# Editing a nanobody against a bacterial PIN family protein

The target is a putative toxin component of a bacterial toxin-antitoxin system, from the PIN family.

Target sequence: MAKERVILDVNVWISGLLWTGTPNRLIQAAEDGDLTLVTTPAIVEEIRGAFARPKFAARITALNTSMGELMESLLSIVEVIQDPRIEAVISQDPDDDKILACAVAAGAGSIVSGDHHLLALKRYSGIPIVTPKQFWDAWAKRPE

Starting nanobody, numbered sequentially along the chain: EVQLVESGGGLVQAGGSLRLSCVASGITFGLKAMAWYRQPPGNERDWVATIAGSKKYYADSVKGRFTVSRDNAKNTLYLQMNSLEPEDTATYYCWDIVRNIWGQGTLVTVSS

A model of the two together, with the target as the first chain:
């Protein structure tokens, strides 16, 4: 059975790598090989930039880890595909456009986000946009 | 202070090969996530390859022709470029993703 391909927005990645909770459970499922997380170089650059923000420094220290180890972990879990060309503005936010474009290029079954702008679309190109909790609740009910 | 220095660029005929090196100086706890980018003349910087742990990722245009690798004992990142095409002409940069440090670049020119 083909594994579902899933796109996480930047903040879901941050939450999942730094805290326990539903975003973390999604990342664990990918580590276990039960689903495929897909990303692009541009999204990876954005995640790196987010981890560099001072507000996460104390949490990273508390986990006895480093930004280097977090980025190594992320990159060892994901599938990286070429940044798709974005010919026209898809949304009001260029960062959301990268997520949407990645989802289409990846053949994703879901986009997982906590961002109200993405969630308001509900779907993009037939791909549902859901919260981490919505994804996990449906995932937990799936046939094994 | 960490610095990245690329080398190995030059002029090569189409179909030829080059190996680029990126030597990190100033620290010694091993290379982490690293990438190669290239900037063709008059164009924006393009992603070429990423290496993290045992994983290697490639842009579609270089898959099967380029191989990224690293030697942590030498703090050196490599890019083996085979079957070079004129479209590969660019300045090649290494990027230490974690430290957000770029090298100065090495020019590769592929003649037809």
């Amino acid at each position: 059975m083909a594994k579902e391909r899933v796109i996480l927005d930047v903040n879901v990645w941050i939450s999942g790598l730094l805290w326990t909770g539903t975003p973390n459970r999604l990342i664990q499922a990918a580590e276990d090989g039960d689903l495929t997380l897909v990303t692009t170089p541009a999204i990876v650059e954005e995640i790196r930039g987010a981890f560099a923000r001072p507000k996460f420094a104390a949490r990273i220290t508390a986990l006895n880890t480093s930004m280097g180890e977090l980025m190594e972990s992320l990159l060892s879990i994901v599938e990286v595909i070429q940044d798709p060309r974005i010919e026209a503005v898809i949304s009001q936010d260029p960062d959301d456009d990268k997520i949407l474009a990645c989802a289409v290029a990846a053949g994703a079954g879901s986009i997982v986000s906590g961002d109200h702008h993405l969630l308001a679309l509900k779907r993009y190109s037939g791909i549902p946009i859901v919260t981490p909790k919505q994804f996990w609740d449906a995932w937990a009910k799936r046939p094994e | 202070e960490v610095q990245l220095v690329e080398s190995g660029g030059g002029l090569v005929q189409a179909g030829g090969s080059l190996r680029l090196s990126c030597v990190a100086s100033g620290i010694t706890f091993g290379l982490k996530a690293m990438a190669w980018y290239r900037q063709p003349p008059g164009n924006e910087r393009d992603w070429v390859a990423t290496i993290a742990g045992s994983k290697k990722y490639y842009a579609d245009s270089v898959k099967g022709r380029f191989t990224v690798s690293r030697d942590n004992a030498k703090n050196t990142l490599y890019l083996q470029m085979n079957s070079l095409e004129p479209e590969d002409t660019a300045t090649y940069y290494c990027w230490d993703i974690v430290r957000n440090i770029w090298g100065q670049g090495t020019l590769v020119t592929v003649s037809s």

Every structure and outcome here comes from computation, and none from measurement.

## Step 1: F29→G

The binder's F29, in CDR1, makes no steady contact with the target. Our model suggests that replacing it with glycine enhances recognition, and this becomes the working design.

Glycine makes no steady contact either, and the binder's V98 loses touch with target M67. The contacts don't explain the gain.

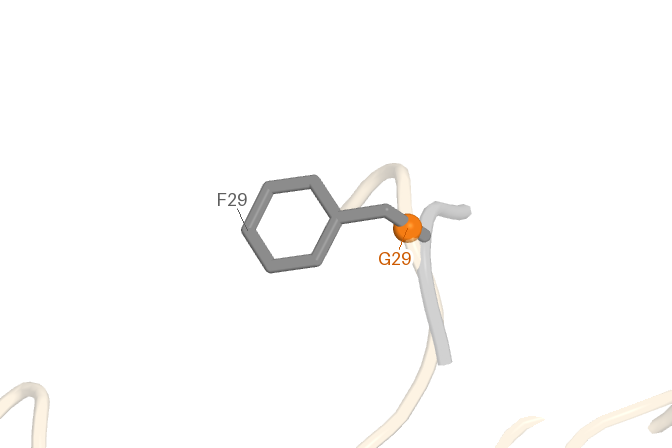
F29→G, with no target residue near enough to draw; close-ups show old side chains in gray, new ones in orange and target residues in blue. The close-ups each come from a single predicted structure, whose polar contacts are dashed; the text counts only contacts that most of the models share.

## Step 2: V98→I

V98, in the binder's CDR3, rests against target G68. With isoleucine there, predicted affinity is much lower, so valine stays.

I98 keeps G68 and also reaches target M71. Added contact need not mean a better fit, though the cause of the drop is unclear.

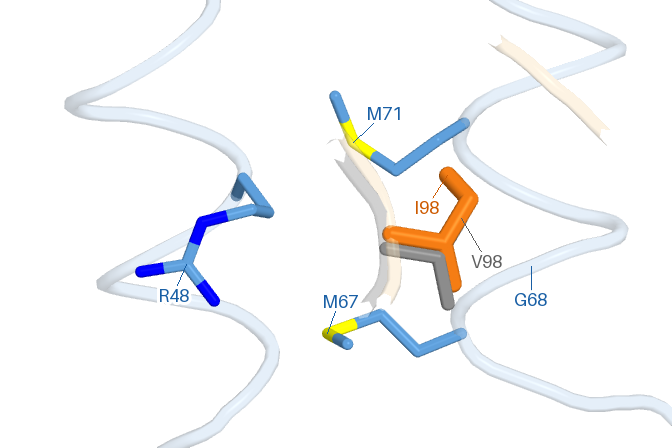
V98→I beside target R48, M67, G68 and M71.

## Step 3: G53→R and Y57→N

In the binder's CDR2, G53 makes a backbone hydrogen bond to target E72. Y57 hydrogen-bonds to the backbone of target L75 and V78 and lies against E79 and V80. Together, the replacements improve predicted binding, and both enter the working design.

R53 keeps the backbone bond, forms a salt bridge with target E69, contacts E72, S73 and S76, and hydrogen-bonds to S76. N57 bonds to the backbone of V78 and V80. The binder's K32 also pairs with E69, and its W47 reaches target I81. Positive charge plausibly suits this acidic helix, but this step cannot separate the two replacements.

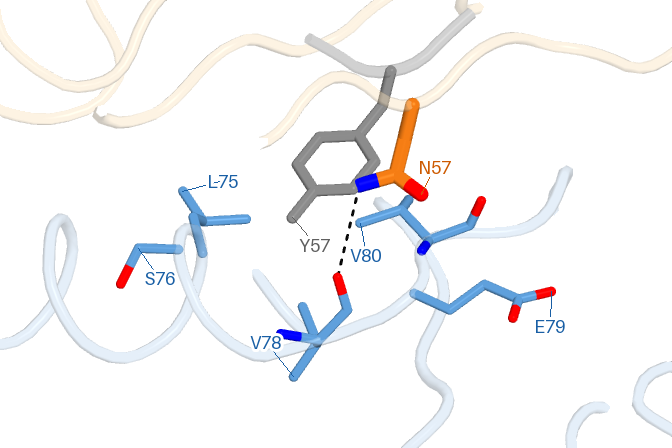
Y57→N beside target L75, S76, V78, E79 and V80.

## Step 4: N57→T

The binder's N57 holds the backbone of target V78 and V80. With threonine, binding drops sharply, per the model, and N57 remains.

T57 merely touches V80, and the binder's I97 loses target L75. Threonine is probably too short to hydrogen-bond to the target's backbone from here.

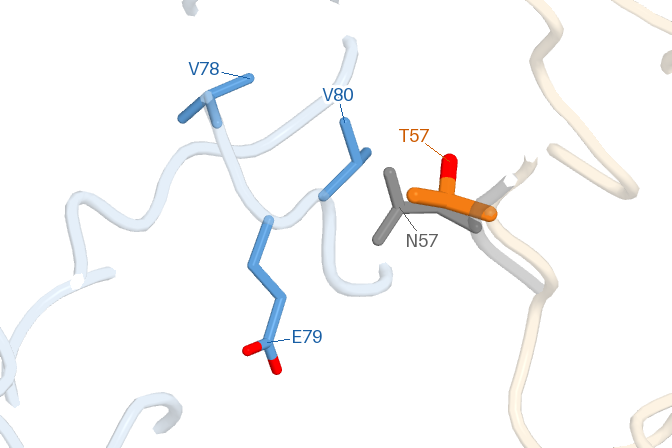
N57→T beside target V78, E79 and V80.

## Step 5: A52→H

The binder's A52, in CDR2, sits against target E72, L75 and S76. Our model suggests that histidine severely hinders recognition, so alanine stays.

The variant cannot be placed on the target with confidence. A ring may be too bulky this close to the helix.

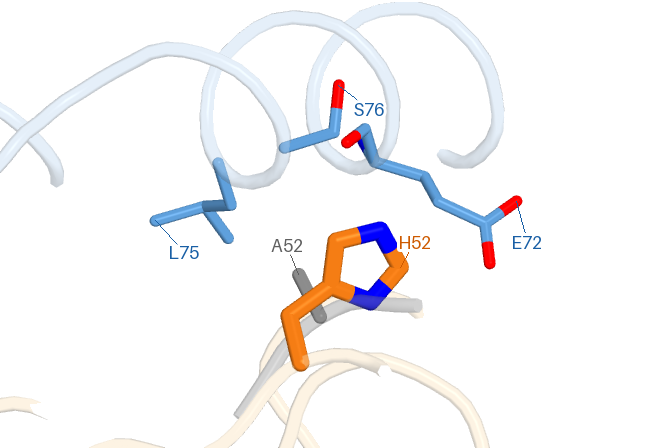
A52→H beside target E72, L75 and S76.

## Step 6: R53→Y

The binder's R53 spans target E69, E72, S73 and S76. Once tyrosine takes its place, affinity is expected to be much lower, and arginine is kept.

Y53 still touches E72 and S76 and keeps the backbone bond, but loses the E69 salt bridge, the S73 contact and the S76 hydrogen bond. A neutral ring seems a poor substitute for arginine's long, charged arm.

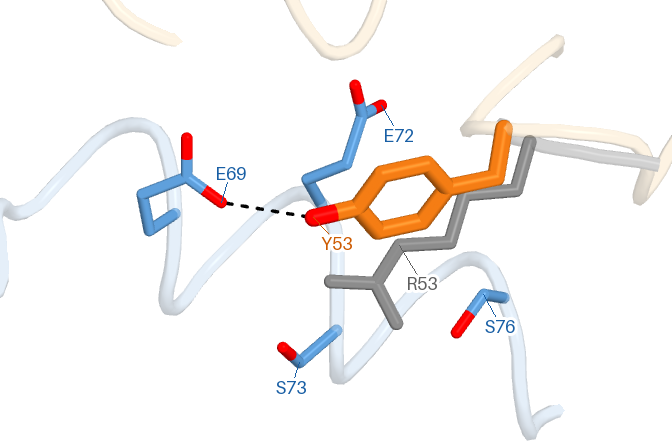
R53→Y beside target E69, E72, S73 and S76.

## Step 7: A52→V

Valine adds two carbons to the binder's A52, which contacts target E72, L75 and S76. The variant greatly reduces predicted binding and is set aside.

V52 touches E72 and L75, but the binder's A33 and R53 lose their backbone bonds to E72, and K32 loses its salt bridge. Even modest bulk may push the loops off the helix.

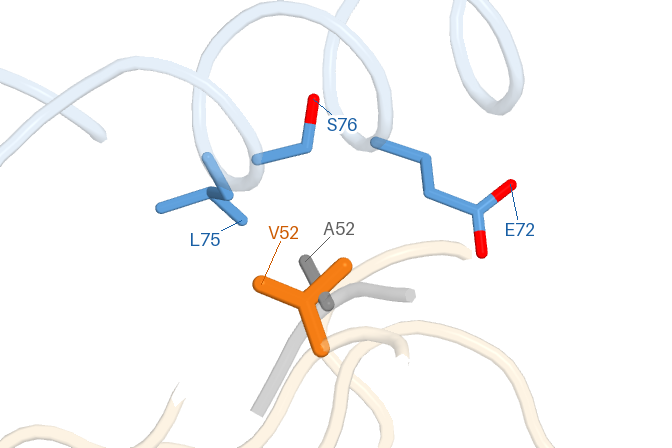
A52→V beside target E72, L75 and S76.

## Step 8: R53→I

Isoleucine replaces the binder's R53, partner to target E69, E72, S73 and S76. Binding falls, per the model, so R53 stays.

I53 contacts only E72. The binder's K55 gains bonds to the backbone of target I77 and V78, while N57 loses its bond to V78. A hydrophobic side chain likely cannot serve this polar patch.

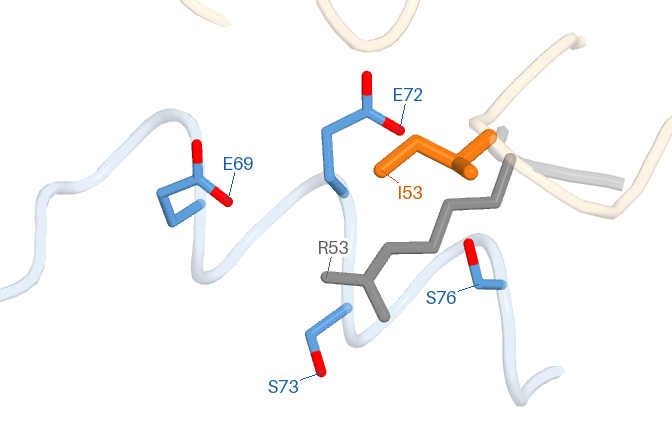
R53→I beside target E69, E72, S73 and S76.

## Step 9: N100→A

N100, in the binder's CDR3, leans on target R48. Our model suggests that alanine greatly enhances recognition, and it joins the working design.

A100 still touches R48, while the binder's R53 loses its backbone bond to target E72 and W95 slips from target E45. Perhaps a smaller residue sits more easily beside R48, but the contacts don't account for so large a gain.

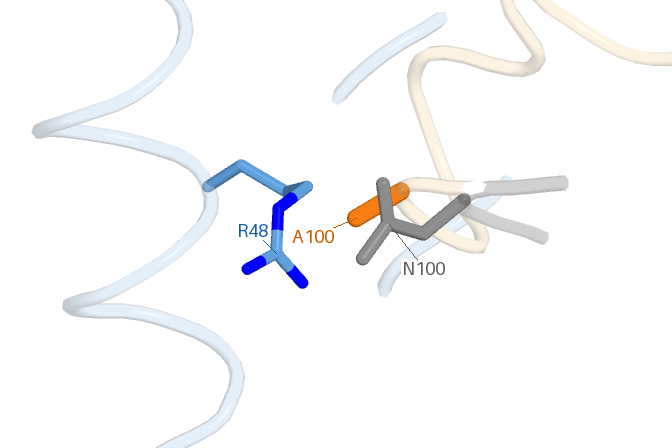
N100→A beside target R48.

## Step 10: N57→Y

This replacement restores the binder's original tyrosine where N57 bonds to target V78 and V80. Predicted affinity is essentially unchanged, and the working design keeps asparagine.

Y57 bonds to the backbone of L75 and V78, so either residue can apparently anchor here. That hints that R53 drove the gain in step 3, although position 100 has changed since.

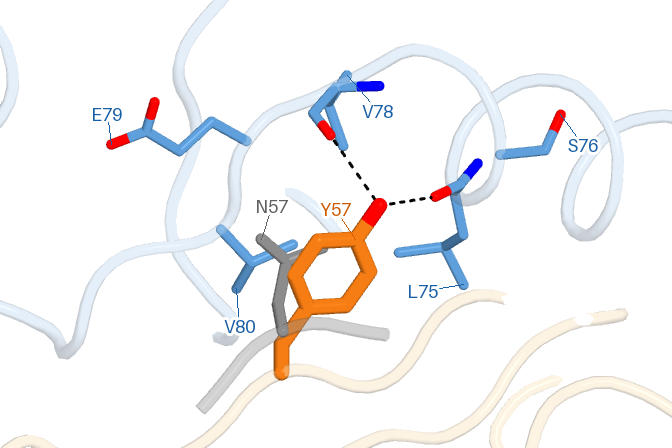
N57→Y beside target L75, S76, V78, E79 and V80.

## Step 11: K55→L

K55, in the binder's CDR2, lies against target S76. Leucine reduces predicted binding, so lysine stays.

L55 touches S76 and I77, and R53 regains two hydrogen bonds, but the binder's K32 and A52 lose contact with target E72. Lysine's flexibility or charge may suit the end of this helix better.

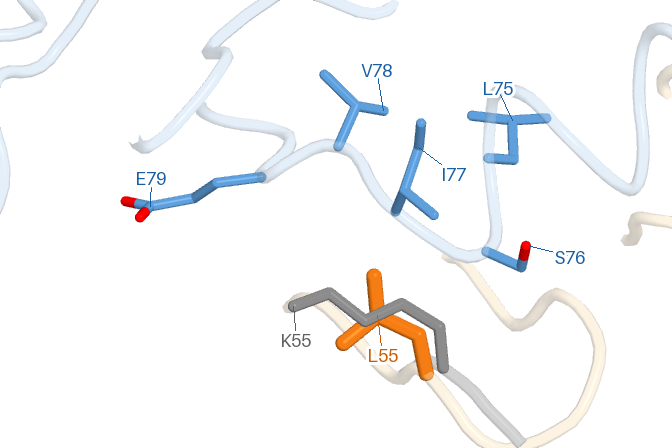
K55→L beside target L75, S76, I77, V78 and E79.

## Step 12: A52→Q and V98→E

The binder's A52 now touches target E72 and L75, and its V98 touches G68. With glutamine and glutamate in their places, binding drops steeply, per the model. Neither is kept.

No reliable bound structure emerges. Glutamine could crowd the helix, and glutamate could be repelled by target E69 and E72, but neither can be singled out.

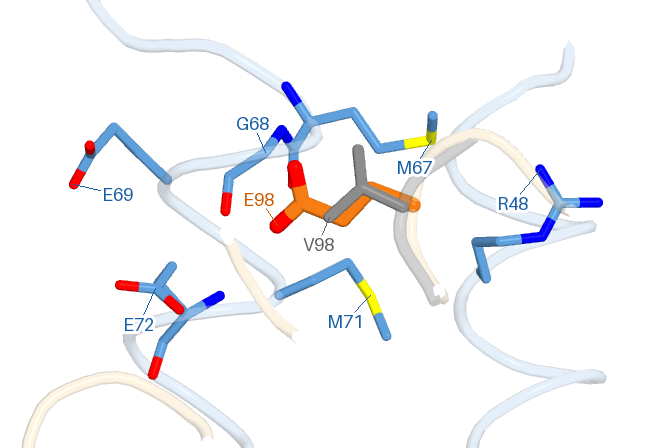
V98→E, laid onto the earlier design's pose, beside target R48, M67, G68, E69, M71 and E72.

## Step 13: N57→D

Aspartate puts a negative charge where the binder's N57 bonds to target V78 and V80. Our model suggests that recognition is little affected, and N57 stays.

D57 keeps the bond to V80's backbone, while the binder's K55 picks up V78. Retaining a backbone bond from position 57 may be what distinguishes this from threonine.

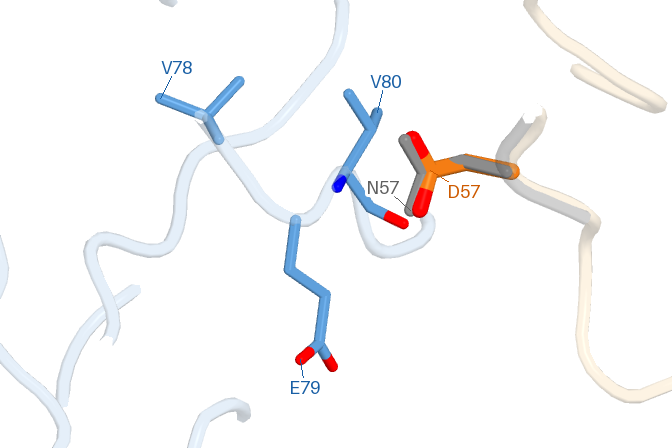
N57→D beside target V78, E79 and V80.

## Step 14: A52→Y

Tyrosine replaces the binder's A52 against target E72 and L75. Affinity is predicted to be much lower, so alanine remains.

Y52 adds target S76, and the binder's K55 gains bonds to the target's backbone. However, both E69 salt bridges and the bond from binder A33 to E72 disappear. Again, bulk seems to displace the neighbors.

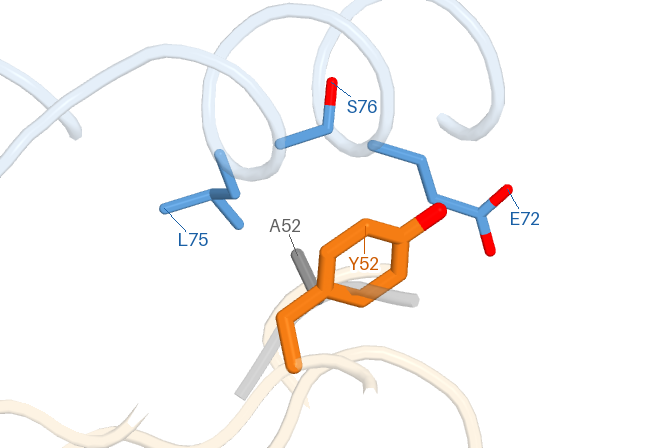
A52→Y beside target E72, L75 and S76.

## Step 15: R53→Y, with A100 present

The binder's R53 pairs with target E69, contacts E72 and S76, and now hydrogen-bonds to S73. Tyrosine reduces predicted binding and is not kept.

Y53 touches E72 and S76 but misses E69 and S73. The binder's K32 also loses E69, and A100 loses target R48. Arginine's polar reach seems to matter in both backgrounds.

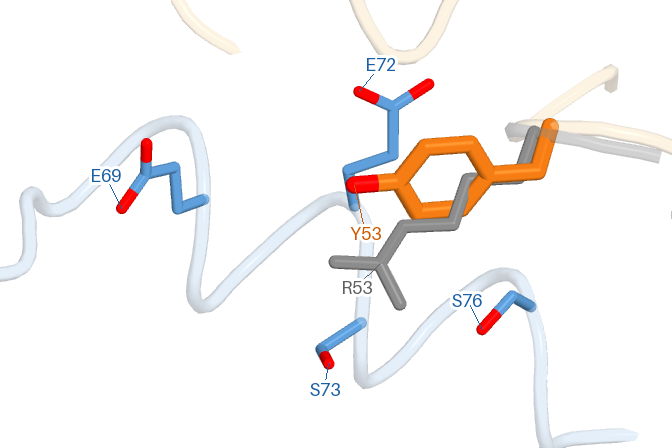
R53→Y beside target E69, E72, S73 and S76.

## Step 16: K32→I

K32, in the binder's CDR1, forms a salt bridge with target E69 and touches E72. With isoleucine, binding holds steady, per the model, and K32 stays.

I32 rests on target G68 and E72, while the binder's R53 moves its salt bridge from E69 to E72. New packing and a new charge partner may offset the losses.

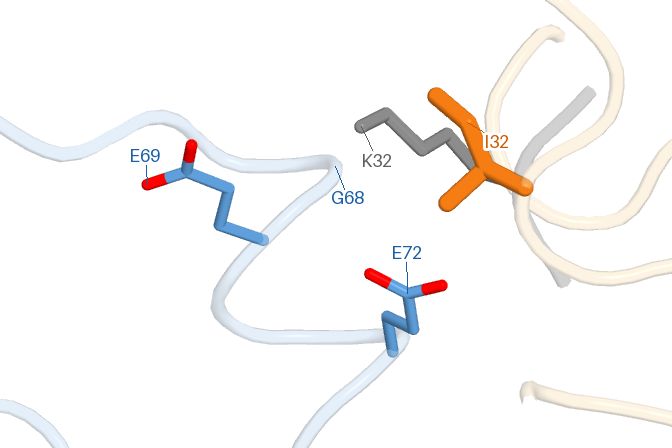
K32→I beside target G68, E69 and E72.

## Step 17: K32→M and V98→I

The binder's K32 contacts target E69 and E72, and its V98 contacts G68. Our model suggests that the paired replacements leave recognition about the same, and neither is carried forward.

M32 lies against G68, E69 and E72, and I98 again reaches target M71. Both E69 salt bridges vanish, so they appear dispensable here. Why I98 is tolerated now is unclear, since positions 32, 53, 57 and 100 all differ from step 2.

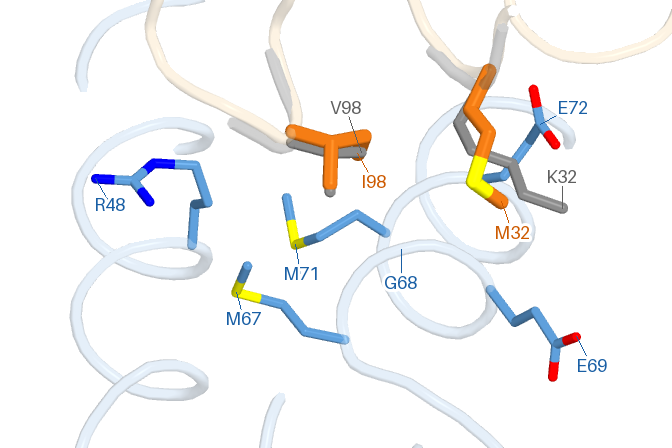
V98→I and K32→M beside target R48, M67, G68, E69, M71 and E72.

## Step 18: W95→R

W95, in the binder's CDR3, only grazes target E45. With arginine there, predicted affinity is essentially unchanged, so tryptophan stays.

R95 forms a salt bridge with E45. The cost of drawing both charges away from water may cancel the benefit.

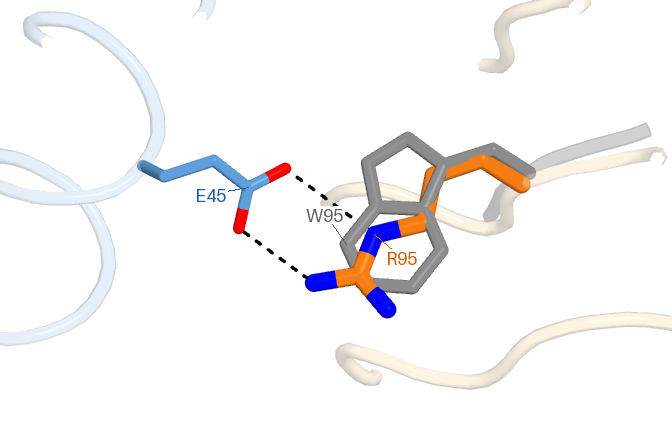
W95→R beside target E45.

## The resulting design

The best design carries F29→G, G53→R, Y57→N and N100→A. It is predicted to bind far better than the start, with a confidently modelled interface.

Final sequence: EVQLVESGGGLVQAGGSLRLSCVASGITGGLKAMAWYRQPPGNERDWVATIARSKKNYADSVKGRFTVSRDNAKNTLYLQMNSLEPEDTATYYCWDIVRAIWGQGTLVTVSS

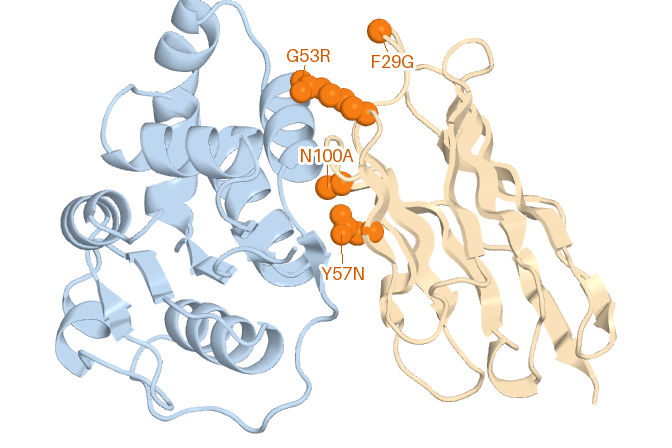
The final complex, with the target in pale blue, the binder in pale orange and the changed side chains as orange spheres.

## What this target wants

The predictions favor a binder that fits closely along the target's helix from G68 to S76 and the adjoining strand. CDR2 carries much of that fit. Binder position 52 wants a small side chain, as every variant larger than alanine fares far worse. Position 53 prefers arginine, whose long polar arm reaches the target's glutamates and serines, over tyrosine or isoleucine. Position 55 prefers lysine to leucine. Position 57 favors residues that hydrogen-bond to the target's backbone around V78 and V80: asparagine, tyrosine or aspartate, but not threonine.

Elsewhere in the binder, the predictions favor alanine at 100, beside target R48, and glycine at 29, with valine the safer choice at 98. Framework W47, against target P41 and V80 through Q82, and R70, paired with target E72, contribute contacts but are untested. Positions 32 and 95 tolerate changes in charge, so an extra salt bridge is no guarantee of better predicted binding. Above all, avoid crowding position 52 or giving up the arginine at 53.